Engineer: The target is the toxin VapC4 from Planctomycetota, possibly just one domain of it.

Target sequence: MKFAVIDTDVVSFAFRGDDRYSFYRPVVESTVPMISFMTYAEMRHGALNRNWGERRTNELLTFIENHFAIIQSDKSMADAWAMLRDAATRAGRVLRTADGWVAAAAVSRDIPLVSNNEKDFGYLPNLTLITDPAKRP

Starting design, an 80-residue minibinder: MSEEEEEILKKKEKVMAFIKFLIKKAKRFGDDELVEEVKELKKRFKGGEPSEEELDRILEVLEKLMEKLEKKIEEKEEED

The two are predicted to dock like this:
């Protein structure tokens, strides 16, 4: 049985029916998908920032509840976060806090991350990244 | 949290993820009987504090149910 962490961008593609989801659909459907607590927070914040009404917000929350289990933070995830942040610094990069938690969820559980953001994840150690090789802005 | 407690939590995460995945896949295929079977398993899982051994048994049941569903899907595709 294969599990995967789905990053915020891919969850958003799936929810909105974005054409970019077509590459990720077979991967997501062949794995047991999970999301980081941070992805939940980012999706929830996006709804607030866009001033979504109650009905639209509930559609999002129901979508998340029906399709994913949420990985909560714990000590092993915090340890992974620290290691990934340090590795990014040594590589001359800045790992954003939110990206760090998403990657740490995958690393701490030893499962792959599915994300369209190869730039911010592809160089990180101990992370298996599944990403569309043919990206467009 | 102890190392043992953390491992139980991680298995609970996997069990819940697998339950949601299997319900979704069974619904899409139209296997209402399987949907109800997995929902009953979900109720028992949420109603207790399962041991690590019980979590392992739940995962085994879920894997068998998934294999059953995959076989039904394959049979349907061959029919077409």

Where does it sit?

Analyst: Its first helix lies across the target's strand residues Phe3, Val32, Pro33, Met34 and Ile71, flanked by Ser76 and Arg109 at one end and Glu29 and Glu65 at the other. Every structure and outcome here is computed, and none is measured.

Engineer: The first design is E6W/E13Q. Binder Glu6 hydrogen-bonds to the target's Ser76 backbone, while Glu13 touches Ile71 and forms a salt bridge with Arg109. Does this strengthen, weaken or preserve binding?

Analyst: Weakens it greatly, by this estimate. No reliable pose emerges, so contacts cannot explain the loss or assign it to either mutation.

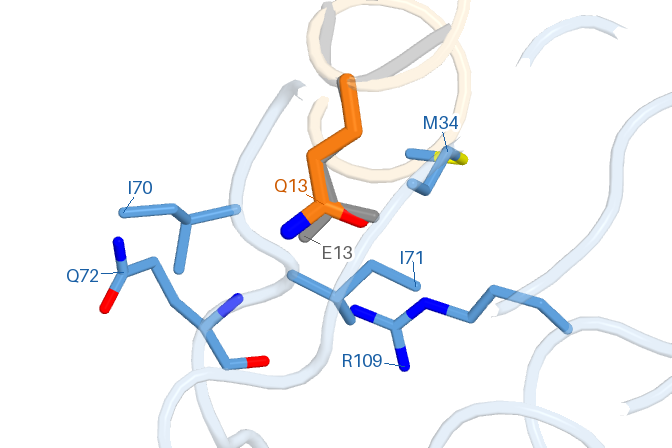
E13Q laid onto the earlier pose near target Ile71 and Arg109, with the old side chain gray, the new one orange and target residues blue. These views use one predicted model apiece and draw its polar contacts as dashes; the text goes by what most predictions agree on, which may be fewer bonds.

Engineer: Characterise E6Q/F18A. Binder Glu6 sits near the target's similarly charged Asp74, and Phe18 rests against its Met1.

Analyst: Improved binding is predicted, making this the current lead. Binder Gln6 only grazes target Ser76, Ala18 still reaches Met1, and binder Glu63 now lies against Met1 too. Less repulsion or less crowding could be responsible.

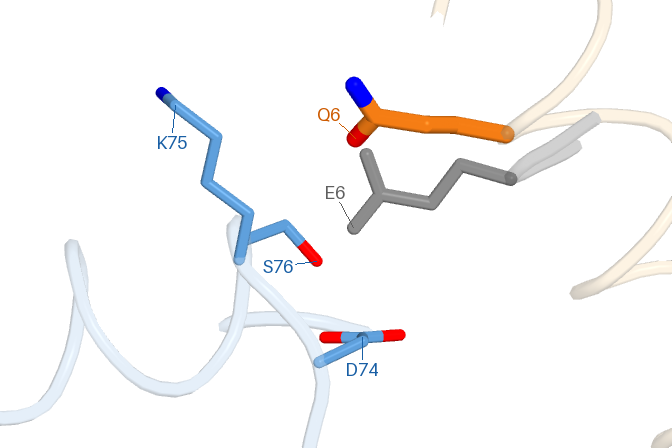
E6Q beside target Asp74, Lys75 and Ser76.

Engineer: I'm considering ordering E63H. Binder Glu63, on the third helix, touches target Met1 and hydrogen-bonds to its backbone. Better or worse than the current lead?

Analyst: Neither; predicted binding is about the same. Histidine keeps both interactions, suggesting that the negative charge is dispensable.

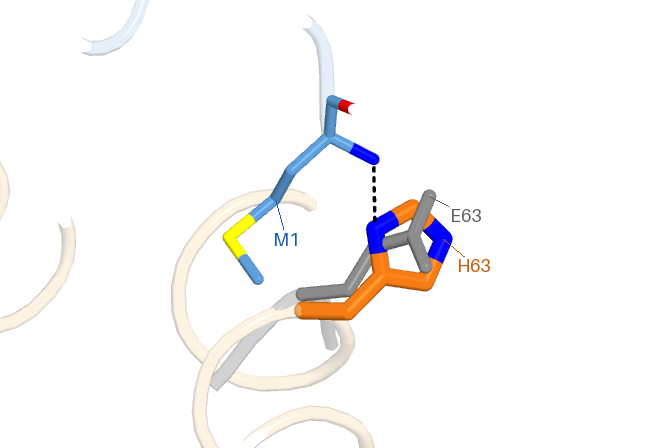
E63H next to target Met1.

Engineer: Is K20N/E63Y an improvement? Besides replacing Glu63, it removes binder Lys20, which pairs with target Glu65 and bonds to the Glu65 and Phe68 backbones.

Analyst: No; it is expected to be neither better nor worse. Binder Asn20 finds no lasting partner, and Tyr63 touches target Met1 without the hydrogen bond. Binder Lys14 and Lys24 gain bonds to the target backbone, perhaps compensating.

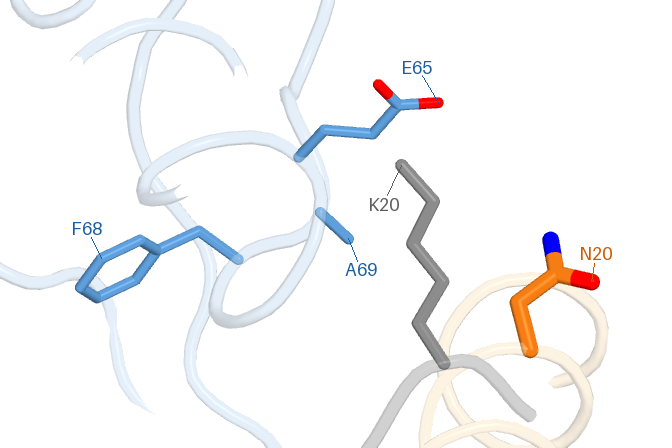
K20N near target Glu65, Phe68 and Ala69.

Engineer: Would E13Q alone bind better or worse than the current lead, whose Glu13 meets target Ile71 and Arg109?

Analyst: About the same, as modelled. The pose shifts, binder Gln13 hydrogen-bonds to target Asp74, and Lys24 takes over from Lys20 in pairing with target Glu65. This casts suspicion on Trp6 in the first design, although the background differs.

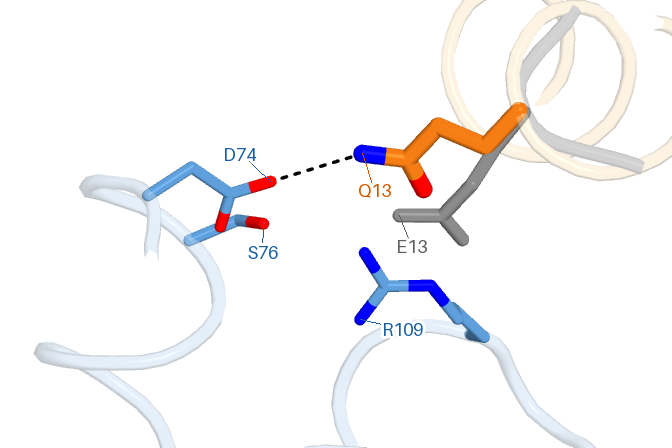
E13Q near target Asp74, Ser76 and Arg109, with the old binder laid onto the new pose.

Engineer: Would K20L raise or lower binding? It gives up binder Lys20's salt bridge and backbone bonds around target Glu65.

Analyst: Neither; binding is predicted to stay level. Leucine settles against target Phe68. Since asparagine is tolerated too, the lysine's bonds seem to add little overall, perhaps because water competes for them.

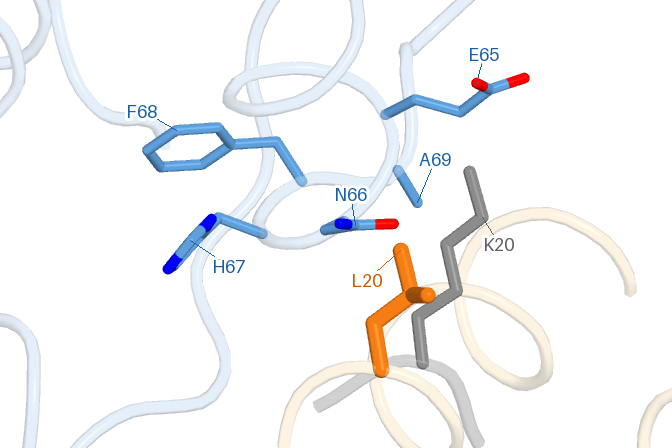
K20L beside target Glu65, His67 and Phe68.

Engineer: What is your estimate for A17D/F21L? Binder Ala17 contacts target Phe3 and Met34, and Phe21 covers Thr31, Val32 and Pro33.

Analyst: It weakens binding sharply, by this estimate, leaving no trustworthy pose. Burying aspartate against hydrophobic residues would be costly, but this pair alone cannot establish the cause.

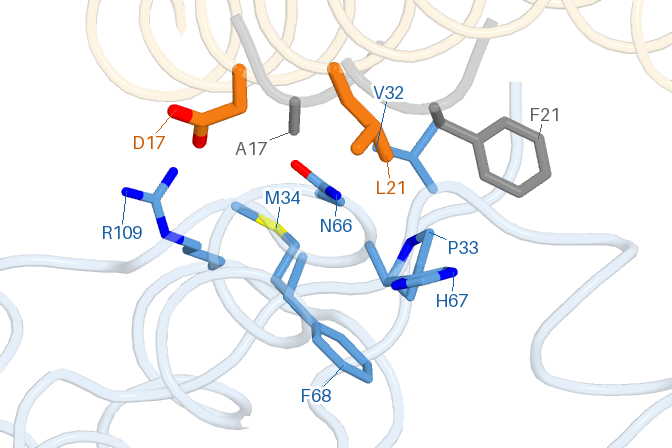
A17D/F21L near target Val32, Pro33 and Met34.

Engineer: Then characterise F21L alone, replacing the binder's ring over target Thr31 to Pro33.

Analyst: Unchanged binding is predicted. Leucine keeps contact with target Val32 and Pro33, so the ring appears unnecessary. That points to Asp17 as the trouble in the previous design.

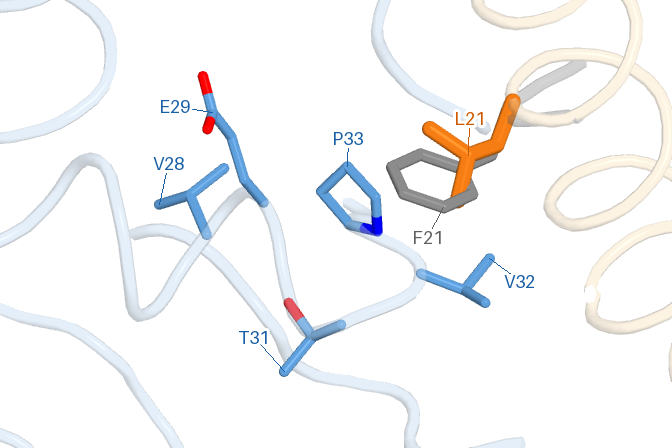
F21L against target Thr31, Val32 and Pro33.

Engineer: Suppose I order A18Y, where binder Ala18 touches target Met1. Better or worse?

Analyst: Worse; predicted binding drops. Tyrosine leans on target Val32 instead, and binder Glu63 loses its packing against Met1. The larger side chain may disturb the fit around the target's N-terminus.

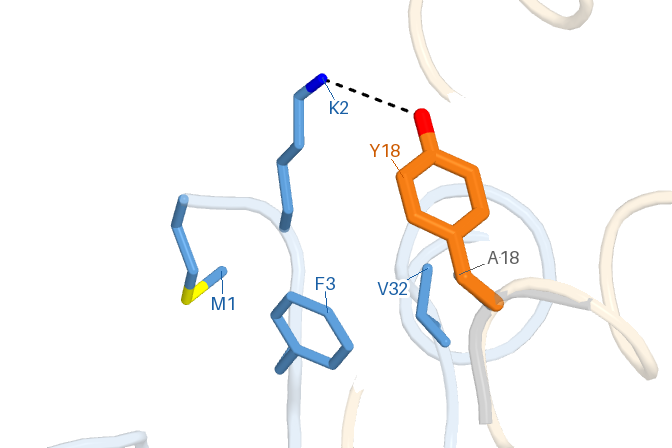
A18Y among target Met1, Phe3 and Val32.

Engineer: Does A18E improve on that same alanine beside target Met1?

Analyst: No, it is a predicted regression. Glutamate reaches target Met1 and Phe3, but binder Phe21 slips off Pro33. Taken with tyrosine, this suggests that the spot favors something small and nonpolar.

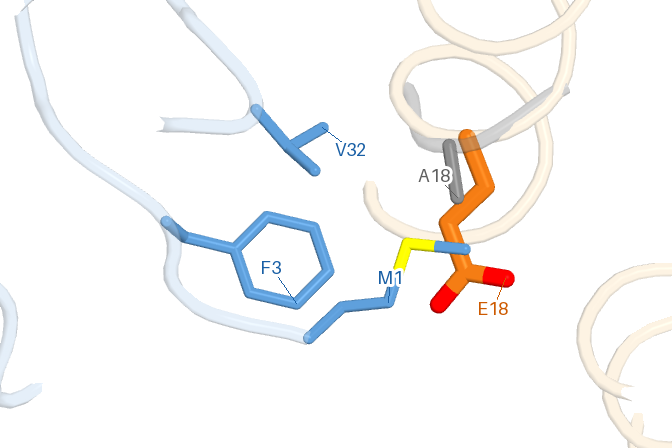
A18E near target Met1, Phe3 and Val32.

Engineer: How would E13D/L59V compare? Binder Glu13 meets target Ile71 and Arg109, while Leu59 only brushes Met1.

Analyst: Worse than the current lead, as modelled. Binder Asp13 keeps the salt bridge but loses Ile71 and sits near the target's negative Asp74, and Lys10 loses its bond to target Ser76. The shorter acid may fit poorly, though Val59, still marginal at the interface, could also contribute.

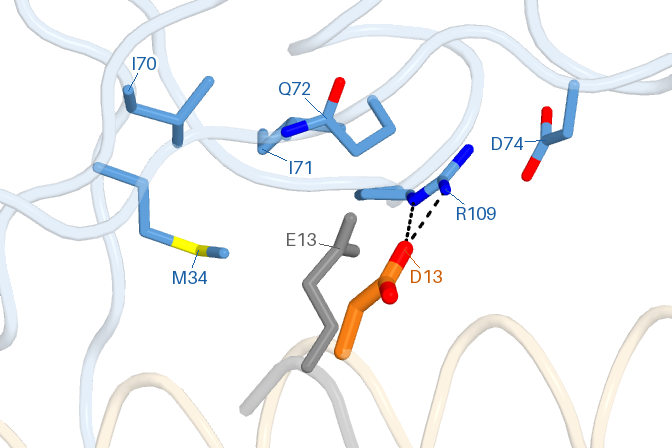
E13D near target Ile71, Asp74 and Arg109.

Engineer: Would K10R/E63Y raise or lower binding? Binder Lys10 bonds to target Ser76 and the Ser108 backbone and lies along Arg109; Glu63 bonds to Met1.

Analyst: Lower it, the prediction says. Both new residues keep the packing but lose the hydrogen bonds. Tyr63 was tolerated in another pair, so I suspect binder Arg10, a bulky positive group beside the target's own arginine.

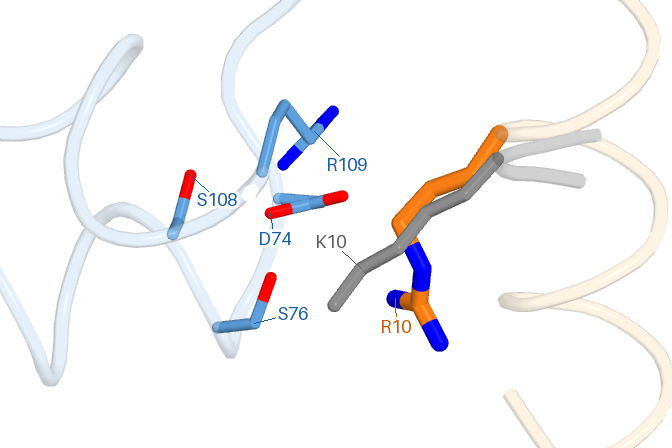
K10R beside target Ser76, Ser108 and Arg109.

Engineer: What does K14Y/A17S do to binding? Binder Lys14 and Ala17 both touch target Phe3, and Ala17 also touches Met34.

Analyst: Weakens it greatly, by this estimate. Binder Tyr14 spreads over target Phe3, Met34 and Arg109, while Ser17 loses Met34 and Lys20 loses its salt bridge. The ring may crowd the patch, or serine may be too polar for it.

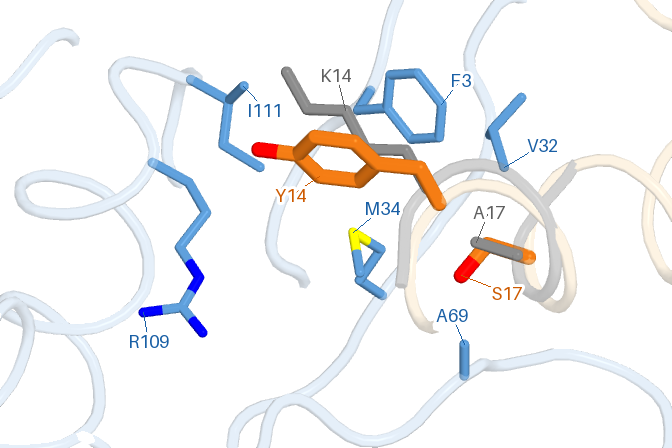
K14Y/A17S near target Phe3, Met34 and Arg109.

Engineer: Characterise K10I, replacing the binder lysine that bonds to target Ser76 and Ser108 alongside Arg109.

Analyst: Greatly improved binding is predicted, and this becomes the current lead. Isoleucine rests against target Arg109, binder Gln6 picks up the Ser76 bond, Lys14 bonds to the Arg109 backbone, and Ala18 meets Phe3. A hydrophobic side chain probably suits the arginine's carbon stem while removing repulsion between positive charges.

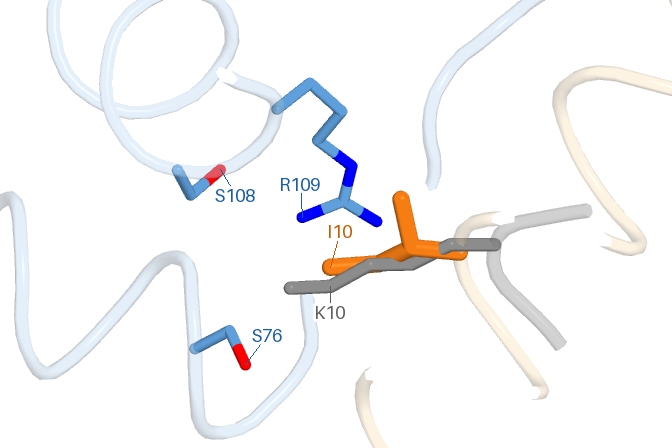
K10I beside target Ser76, Ser108 and Arg109.

Engineer: If I order E13D/L59I on this background, is it better or worse? Binder Glu13 now touches target Met34 as well as Ile71 and Arg109, and Leu59 skims Phe3.

Analyst: Much worse; predicted binding drops steeply. Binder Asp13 retains only the salt bridge, Ile59 has no stable target contact, and Gln6 lets go of target Ser76. Again charge without reach looks insufficient, but again position 59 changes too.

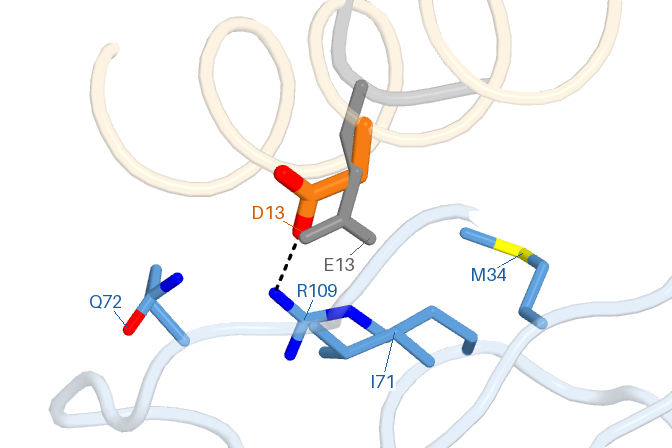
E13D near target Met34, Ile71 and Arg109.

Engineer: Is F21T/K25R an improvement? Binder Phe21 covers target Thr31 to Pro33, and Lys25 hardly reaches Glu29.

Analyst: Yes, a predicted improvement, and the new current lead. Binder Thr21 keeps contact with target Val32. Arg25 pairs with target Glu29 and bonds to the backbones of Val28, Glu29 and Thr31, while binder Arg28 also pairs with Glu29. Arginine's broad hydrogen-bonding head plausibly suits this helix end, though neither mutation is tested alone.

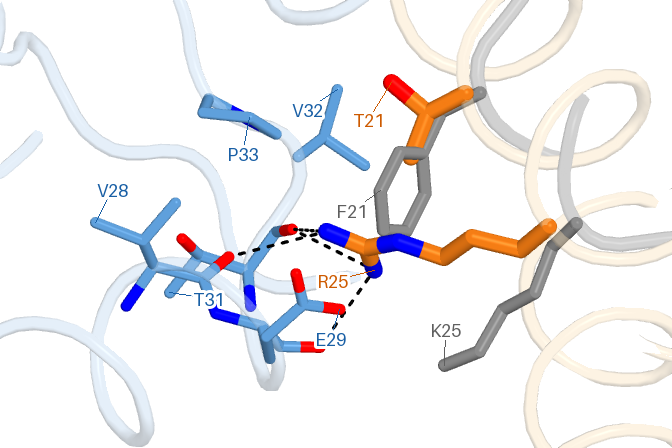
F21T/K25R beside target Val28, Glu29, Thr31 and Val32.

Engineer: Would E13Y/E63H bind better or worse? Binder Glu13 contacts target Met34, Ile71 and Arg109, and Glu63 holds Met1.

Analyst: Far worse than the current lead, as modelled, with no dependable pose to inspect. His63 was harmless alone on an earlier background, so tyrosine's bulk at position 13 is the likelier cause.

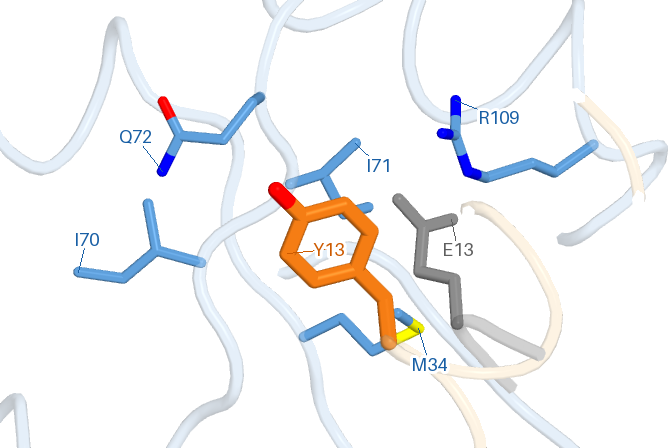
E13Y near target Met34, Ile71 and Arg109.

Engineer: Would A18W/L59Y raise or lower binding? Binder Ala18 touches target Phe3, and Leu59 lightly brushes Met1 and Phe3.

Analyst: It is expected to lower it substantially. Both rings reach target Phe3, and Trp18 adds Met1 and Val32. Yet binder Glu13 loses target Met34 and Lys14 loses its Arg109 bond. The added bulk may unseat the helix, consistent with A18Y.

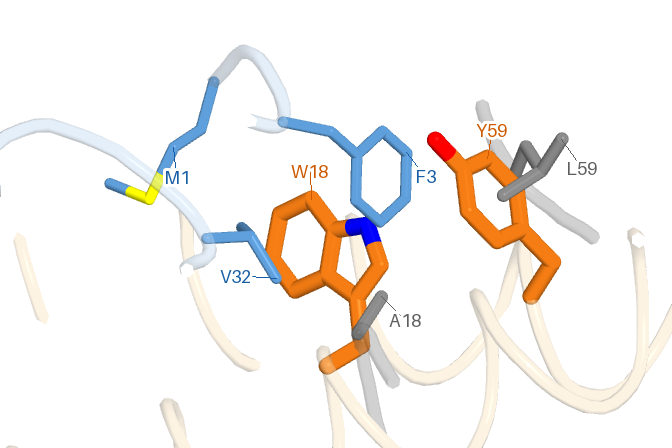
A18W/L59Y around target Met1, Phe3 and Val32.

Engineer: And your estimate for I10D/E13V? Binder Ile10 rests against target Arg109, and Glu13 pairs with it while touching Met34 and Ile71.

Analyst: It weakens binding, by this estimate. Binder Asp10 takes over the salt bridge and Val13 contacts target Met34, Ala69 and Ile71, but Lys14's backbone bond and Ala18's Phe3 contact disappear. Swapping the charged and hydrophobic roles apparently fits less well.

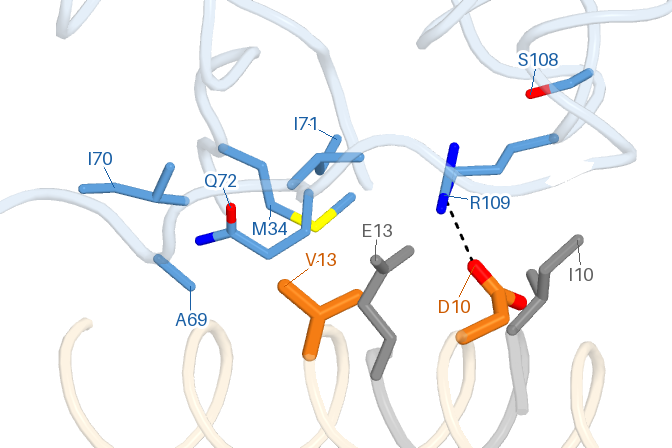
I10D/E13V near target Met34, Ile71 and Arg109.

Engineer: Which design comes out best overall?

Analyst: The one carrying E6Q/K10I/F18A/F21T/K25R. It has a confidently modelled interface and is predicted to bind far better than the start.

Final sequence: MSEEEQEILIKKEKVMAAIKTLIKRAKRFGDDELVEEVKELKKRFKGGEPSEEELDRILEVLEKLMEKLEKKIEEKEEED

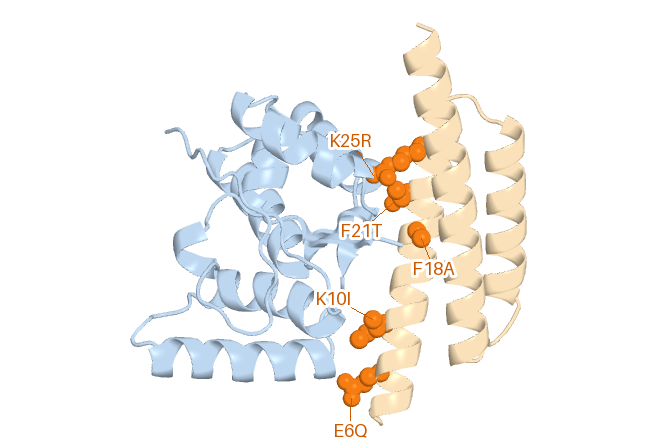
The final complex, with the target pale blue, the binder pale orange and side chains that differ from the start as orange spheres.

Engineer: So what does this target want from a binder?

Analyst: The predictions favor a helix with small nonpolar residues at 17 and 18, facing target Met34 and Phe3. Around target Arg109, they favor hydrophobic isoleucine at binder position 10, the clearest single gain, with Lys14 bonding to the backbone and glutamate at 13, where glutamine is also tolerated on an earlier background. At the ends, they favor neutral Gln6 by target Ser76 and Arg25, with Thr21 and Arg28 nearby, toward target Glu29. Binder positions 20, 21 and 63 accept some variety.

They disfavor positive charge at 10 and bulk or negative charge at 18. Evidence from paired mutations also warns against polar residues at 17, aspartate at 13, and large rings at 6, 13 or 14. An added contact is little help when the rest of the helix loses its fit.